The target is a glutathione transferase from Gammaproteobacteria.

Target sequence: MKLYYFDIAPNPTRVMCYIREKGIDIDTVNVSLIEGEQRSPEHLARNPAGELPVLELVEGHYLSESLSIMEYLEELYPRPVMIGATPMARAHTRSFERQVDLGVLLPVARIVHATRSPLGLPACPQVAEQEQSRLPAVLQRVDERIGAGPFAMGAAPTIVDCTLFAGLQFGEFFDFDAFRRYANISRWYDSFRERHQQ

Starting minibinder sequence: SRAASKKRLLEQIKRVAKFALKLKAEVHDHDHHDHDHDDDEEEQKRRQIEALVRLLKKLKKMSEASGLLSDEELDFIDEALDELE

Predicted complex (target, then binder):
Amino acid sequence: MKLYYFDIAPNPTRVMCYIREKGIDIDTVNVSLIEGEQRSPEHLARNPAGELPVLELVEGHYLSESLSIMEYLEELYPRPVMIGATPMARAHTRSFERQVDLGVLLPVARIVHATRSPLGLPACPQVAEQEQSRLPAVLQRVDERIGAGPFAMGAAPTIVDCTLFAGLQFGEFFDFDAFRRYANISRWYDSFRERHQQ
Amino acid sequence: SRAASKKRLLEQIKRVAKFALKLKAEVHDHDHHDHDHDDDEEEQKRRQIEALVRLLKKLKKMSEASGLLSDEELDFIDEALDELE
Repeated sequence: MKLYYFDIAPNPTRVMCYIREKGIDIDTVNVSLIEGEQRSPEHLARNPAGELPVLELVEGHYLSESLSIMEYLEELYPRPVMIGATPMARAHTRSFERQVDLGVLLPVARIVHATRSPLGLPACPQVAEQEQSRLPAVLQRVDERIGAGPFAMGAAPTIVDCTLFAGLQFGEFFDFDAFRRYANISRWYDSFRERHQQ
Repeated sequence: SRAASKKRLLEQIKRVAKFALKLKAEVHDHDHHDHDHDDDEEEQKRRQIEALVRLLKKLKKMSEASGLLSDEELDFIDEALDELE
């Protein structure tokens, strides 16, 4: 198996965090989003959407969508458990992961691209304003849910930690760190970042 | 390891700097040939150059805080930034 990825980008990062937590040994191939390599004929043959990450399952067979990649790898490598061991635990973990993806990762990425895009996208103040107005309520709920931790769901990391970290790291790297106003998130983030420091 | 982290950081910096300088050269050439059809593409490149300059400054700040890069390596970043700005 090979993972096509780019450092700093949030969706590749959430999968890389997951892979490290699972202890999966996987070959990686860098595809530069800065240089537009994701739009090359070679990469469009892997994923017609021109997006990252992409998992090569076997030669010529590709899987896109970062959540689907983590779900597939959880089936191949069931230990350590990172989605949940029971139907109820899996349901709660997936539910929180979706809330974090849609409510934190995606809005943070939209804010960065609407105000200071590393890809040179034009500014869109209306998008930035709308996402920034919604974000405090979500961050407050995530902060309360994390509580004392050490991880988002409790004593062990899950896909929730991977997705939340990837979103917040992307924002912080591009000088959007609204989460720093929330004590539990800040404590958790610094701990999780250190755990994944390369 | 610290050595592996340094190698990755230097490679990122060099790739970002090289690409930013390439884009700047492309924008410079277009200005001499001024065509209405190229205005949006040229503006996107200028925005991207600005974004890459911010990225280089961020990478420099991170390397200073971590102590991973030598004074000579930091000077390389400063030289690239001077050319881009």

Every structure here is a prediction, and every statement about binding is inferred from those predictions rather than measured.

## Step 1: Positions 19 and 48

Problem: How does F19N + Q48F, in binder helices 1 and 2, affect the starting design?

Solution: The pair is predicted to be deleterious. N19 adds a hydrogen bond to the backbone of target I34, and F48 packs against target I34 and L119. However, binder R15 loses its salt bridge to target E37, which may outweigh those gains. The starting design remains the current lead.

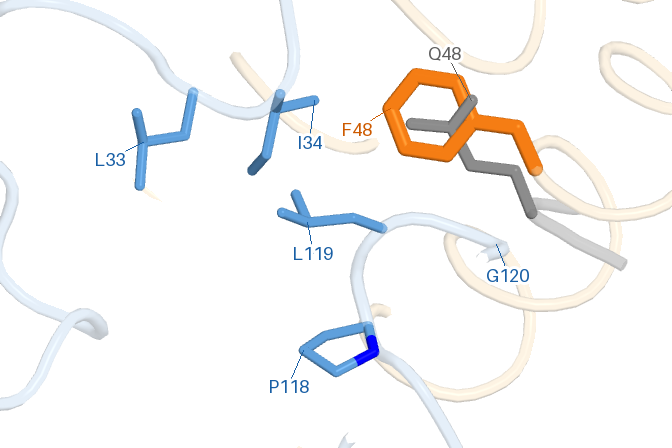
Q48F near target I34, L119 and G120, with the old side chain gray, the new one orange and target residues blue. The close-ups each come from a single predicted structure, whose polar contacts are dashed; the text follows the consensus of the predictions, so the two can differ.

## Step 2: Positions 8 and 48

Problem: What does R8H + Q48T do to the current lead?

Solution: Computed binding is about the same. R8 only grazes target Q198, whereas H8 hydrogen-bonds to target D7, without evident benefit. T48, like the glutamine, stays at the fringe of target L119 and G120. Neither is kept.

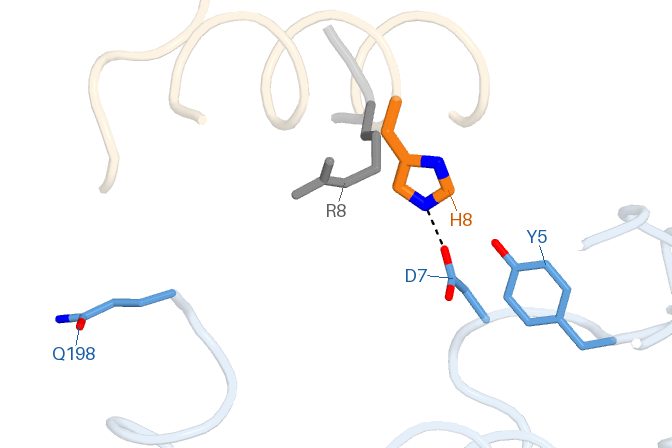
R8H with target Y5, D7 and Q198.

## Step 3: Positions 52 and 62

Problem: How does L52M + M62K, both in helix 2, fare?

Solution: The modelled interface improves. Methionine packs against target I34 as leucine did, and K62 brushes target F173 as M62 did, so the contacts do not explain the gain. Both substitutions enter the current lead.

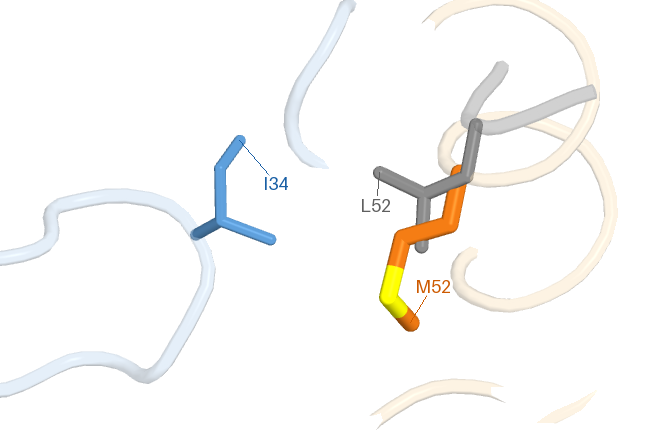
L52M beside target I34.

## Step 4: Positions 5 and 59

Problem: What follows from S5D + L59P?

Solution: The pair is predicted to be strongly deleterious. S5 lay lightly against target Q198, and L59 against target I8 and F173, but the variant cannot be placed on the target with confidence. Proline lacks a backbone amide hydrogen and may disrupt helix 2, although S5D could contribute. Both are discarded.

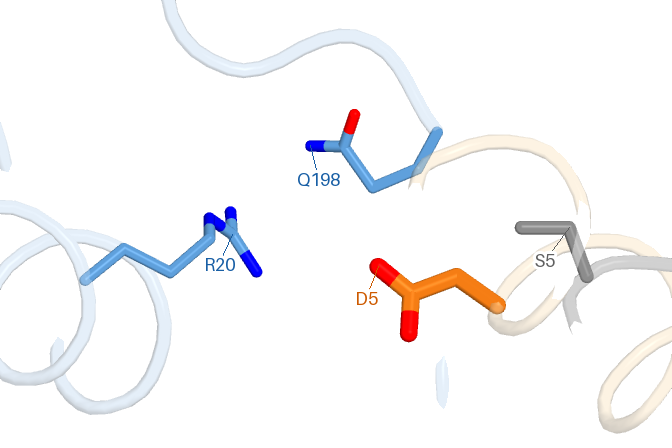
S5D with target R20 and Q198, the variant laid onto the earlier design's pose.

## Step 5: Positions 47 and 62

Problem: Does R47H + K62A, in helix 2, alter predicted binding?

Solution: Computed binding goes down. R47 hydrogen-bonds to the backbone of target G120 and packs along that residue and P122. The shorter histidine only skims G120, while A62 loses a faint contact with target F173. The lost hold on the loop is the likelier cause, and the current lead stands.

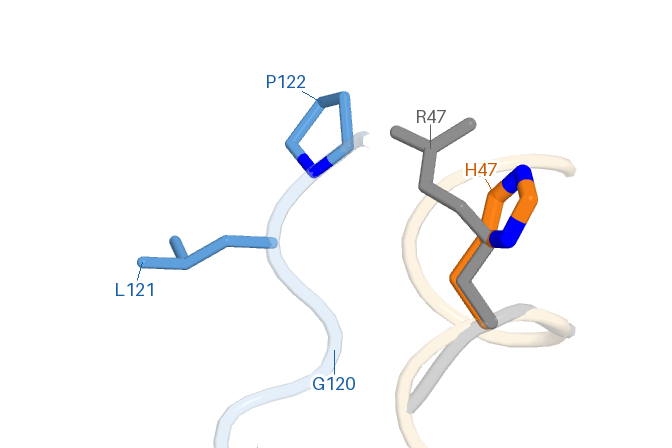
R47H with target G120, L121 and P122.

## Step 6: Positions 16 and 47

Problem: How does V16I + R47V compare with the current lead?

Solution: It is a poorer predicted binder. I16 in helix 1 packs more closely on target I34, and V47 still meets target G120. But valine's side chain cannot donate a hydrogen bond and no longer packs on target P122, which probably costs more. Neither is retained.

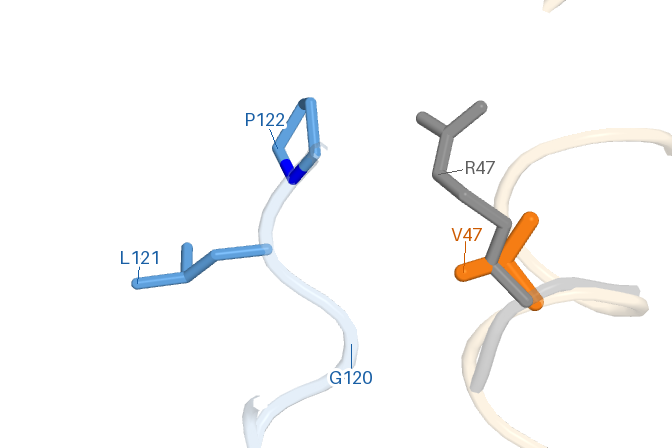
R47V with target G120, L121 and P122.

## Step 7: Positions 42 and 83

Problem: What is the effect of E42D + E83R, in helices 2 and 3?

Solution: The pair is predicted to be neutral. Neither position has a lasting target contact before or after, which may be why even a charge reversal is tolerated. The current lead is unchanged.

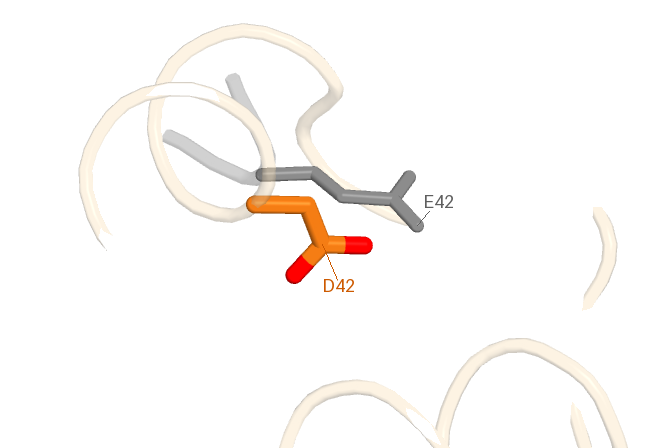
E42D, with no target residue close enough to be drawn.

## Step 8: Positions 12 and 19

Problem: What happens with Q12L + F19H, both in helix 1?

Solution: The pair is expected to enhance affinity. Q12 made only glancing contact with target F6 and I8, whereas leucine packs on F6, a good nonpolar match. H19 contacts target I34 as well as E35, and binder L55 and K58 gain packing on target I8 and F174, respectively. The credit cannot be divided, and both substitutions are carried forward.

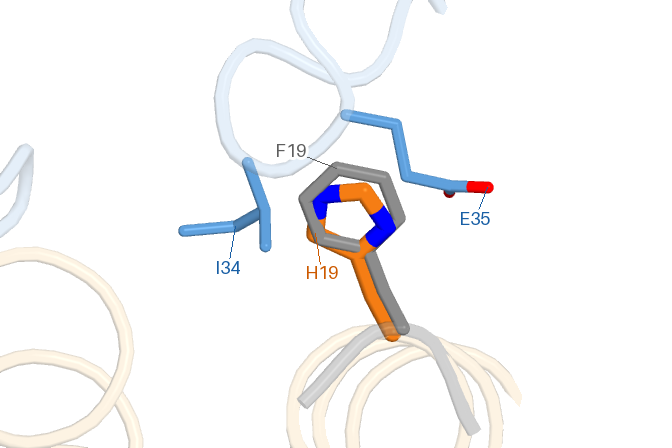
F19H beside target I34 and E35.

## Step 9: Positions 8 and 47

Problem: How does the design respond to R8F + R47F?

Solution: The modelled interface deteriorates sharply. F8 packs on target D7, I8 and F173, where arginine had only light contact near D7, but F47 gives up the hydrogen bond to target G120. Binder L12 also leaves target F6, A51 leaves target P118, and R15 loses its salt bridge to target E37. Such scattered losses suggest that the binder has shifted. The pair is dropped.

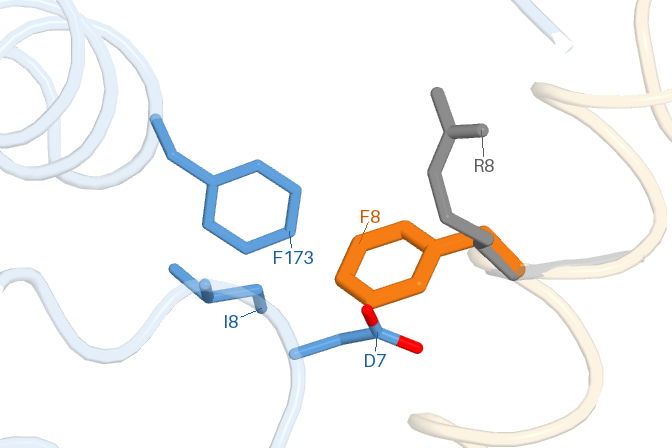
R8F with target D7, I8 and F173, the old binder laid onto the new pose.

## Step 10: Positions 47 and 48

Problem: What does R47W + Q48M do at these neighbouring positions?

Solution: Computed binding goes down steeply. W47 packs on target P122 and M48 gains packing on target L119, but arginine's hydrogen bond and packing with target G120 disappear. Nonpolar bulk seems a poor replacement for that polar contact. The current lead stays.

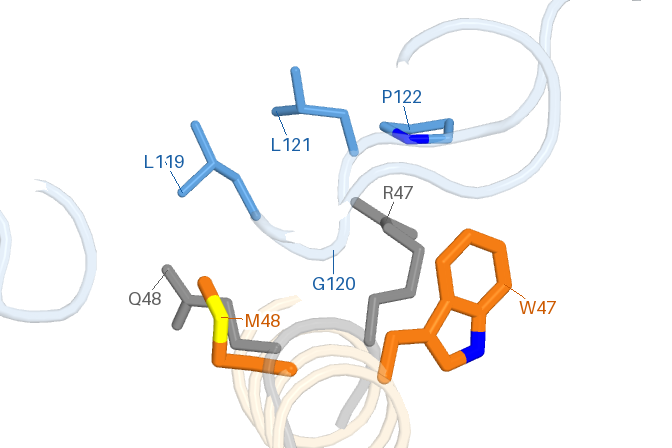
R47W + Q48M with target L119, G120, L121 and P122.

## Step 11: Positions 47 and 52

Problem: Where does R47V + M52Q stand against the current lead?

Solution: It is a much poorer predicted binder. V47 again lacks the hydrogen bond to target G120. Q52 still packs on target I34, but sets a polar amide against a hydrocarbon side chain, and binder L55 loses target I8. The drop exceeds that in step 6, hinting that position 52 prefers a nonpolar residue, though the backgrounds differ. Neither is kept.

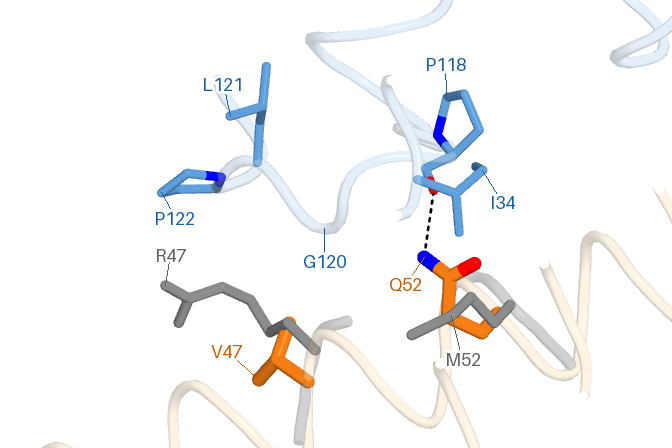
R47V + M52Q with target I34, P118, G120, L121 and P122.

## Step 12: Positions 48 and 51

Problem: What comes of Q48E + A51G in helix 2?

Solution: Predicted affinity barely moves. E48 remains peripheral to target L119 and G120. Glycine removes the methyl group that packed on target P118, while binder R54 gains contact with target R116, possibly compensating. The pair is not adopted.

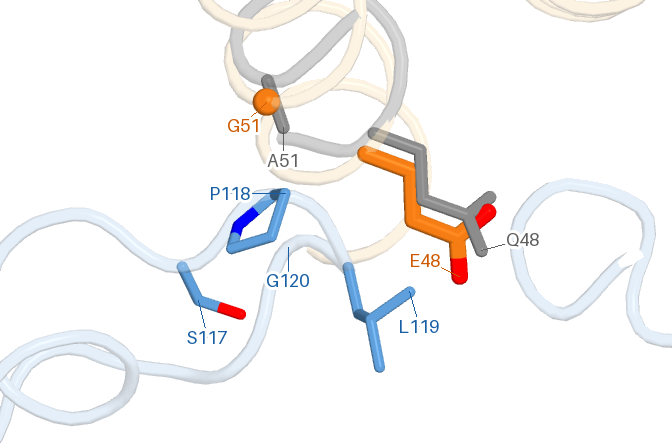
Q48E + A51G with target S117, P118, L119 and G120.

## Step 13: Positions 44 and 52

Problem: How does Q44A + M52L, which restores the original leucine, perform?

Solution: It is predicted to be neutral. A44 sheds marginal contacts with target L119 and G120, and leucine packs on target I34 as methionine did. Either nonpolar residue seems to serve, hinting that M62K mattered in step 3. The current lead keeps Q44 and M52.

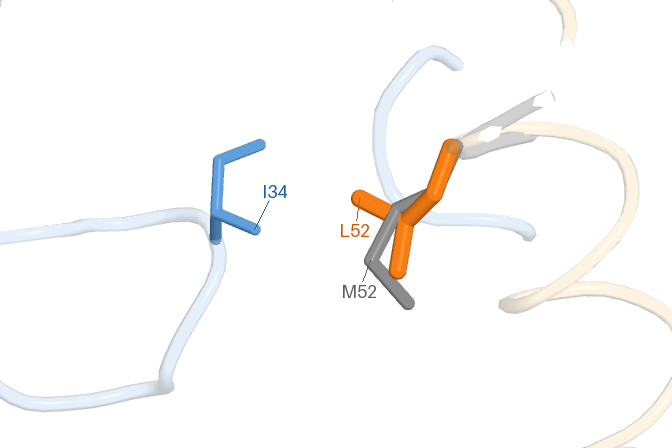
M52L beside target I34.

## Step 14: Positions 5 and 16

Problem: What is the outcome of S5M + V16T in helix 1?

Solution: The pair is predicted to be beneficial. M5 just reaches target Q197, where serine had no stable contact, and T16 touches target I34 less than valine did. These small changes offer no clear explanation. Both join the current lead.

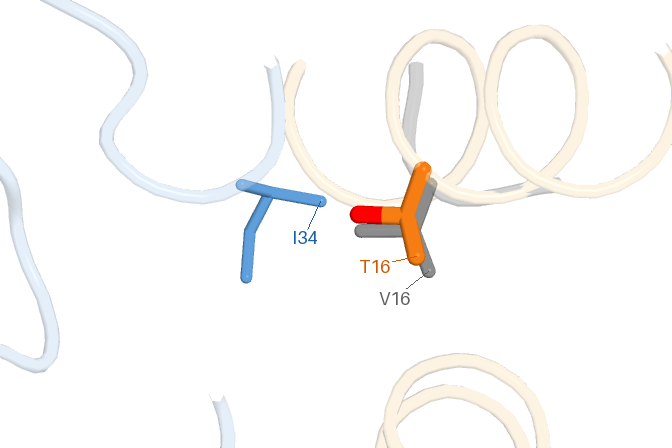
V16T beside target I34.

## Step 15: Positions 15 and 44

Problem: How does R15P + Q44K affect the design?

Solution: The pair is expected to reduce affinity. P15 still packs on target E35 but cannot form arginine's salt bridges with target E35 and E37, and it may strain helix 1. K44 loses slight contacts with target L119 and G120, and binder L55 loses target I8. Both substitutions are set aside.

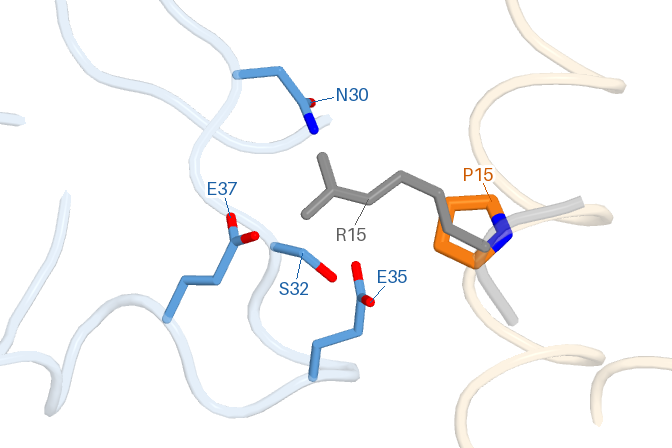
R15P with target N30, S32, E35 and E37.

## Step 16: Positions 8 and 15

Problem: What does R8K + R15K, with both charges preserved, do?

Solution: The modelled interface deteriorates. K8 keeps the salt bridge that R8 now makes with target D7, but K15 forms none with target E35 or E37, and binder L55 loses target F174. Arginine's longer reach and broad guanidinium group probably suit the glutamates better. The current lead holds.

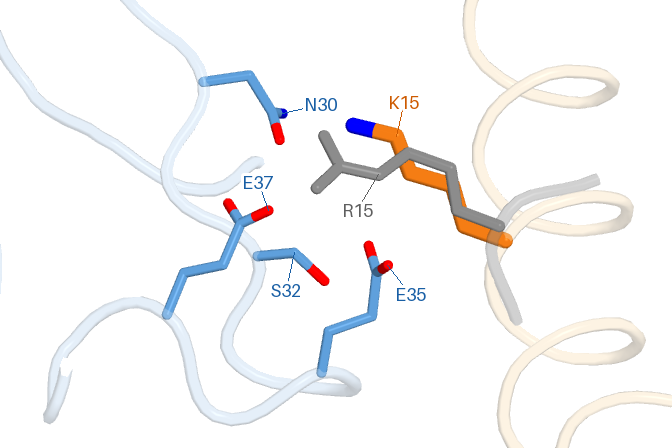
R15K with target N30, S32, E35 and E37.

## Step 17: Positions 15 and 62

Problem: What results from R15K + K62S?

Solution: Computed binding goes down. K15 hydrogen-bonds to target N30 but again lacks the salt bridges, a likely shared cause with step 16. S62 still grazes target F173, and binder R8 comes close to the like charge of target R20. Neither substitution is kept.

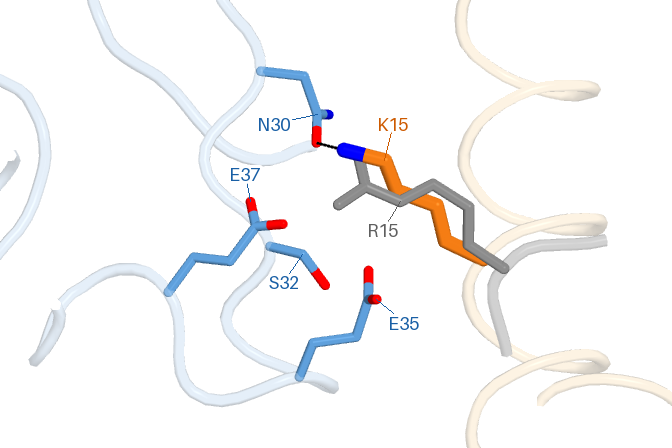
R15K with target N30, S32, E35 and E37.

## What the predictions favor

The best design comes from step 14 and carries S5M + Q12L + V16T + F19H + L52M + M62K. It is a far better predicted binder than the starting design, with a confidently modelled interface.

Final sequence: SRAAMKKRLLELIKRTAKHALKLKAEVHDHDHHDHDHDDDEEEQKRRQIEAMVRLLKKLKKKSEASGLLSDEELDFIDEALDELE

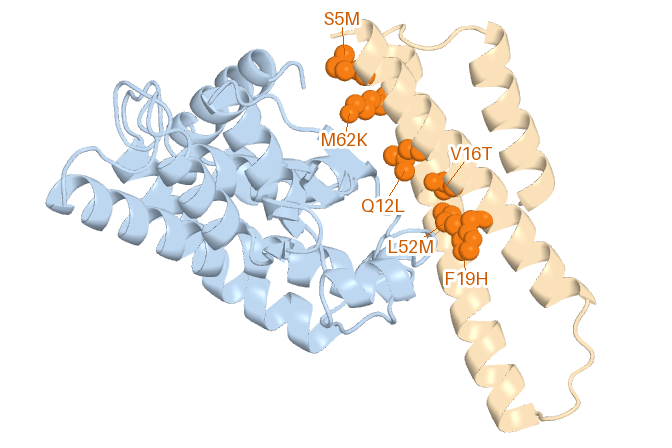
The final complex, with the target pale blue, the binder pale orange and side chains that differ from the start as orange spheres.

The predictions favor arginine at binder position 15, pairing with target E35 and E37, and at 47, hydrogen-bonding to the backbone of target G120. Every variant replacing either is a poorer predicted binder, although each also carries a second substitution.

Nonpolar binder residues supply much of the packing: L12 on target F6, methionine or leucine at 52 on target I34, L55 on target I8, I34, F173 and F174, and L59 on target F173. Binder H19 rests on target E35, and A51 on target P118.

Binder R8 pairs with target D7, R54 hydrogen-bonds to the backbone of target S117, and K58 engages both the backbone of target F173 and the charge of D175. Positions 54, 55 and 58 are never varied, so their importance rests on contacts alone.

Binder positions 42, 44 and 83 appear tolerant, as does 48 toward threonine or glutamate. The predictions argue against proline within the contacting helices, a polar residue at 52, and trading either key arginine's polar contacts for extra packing.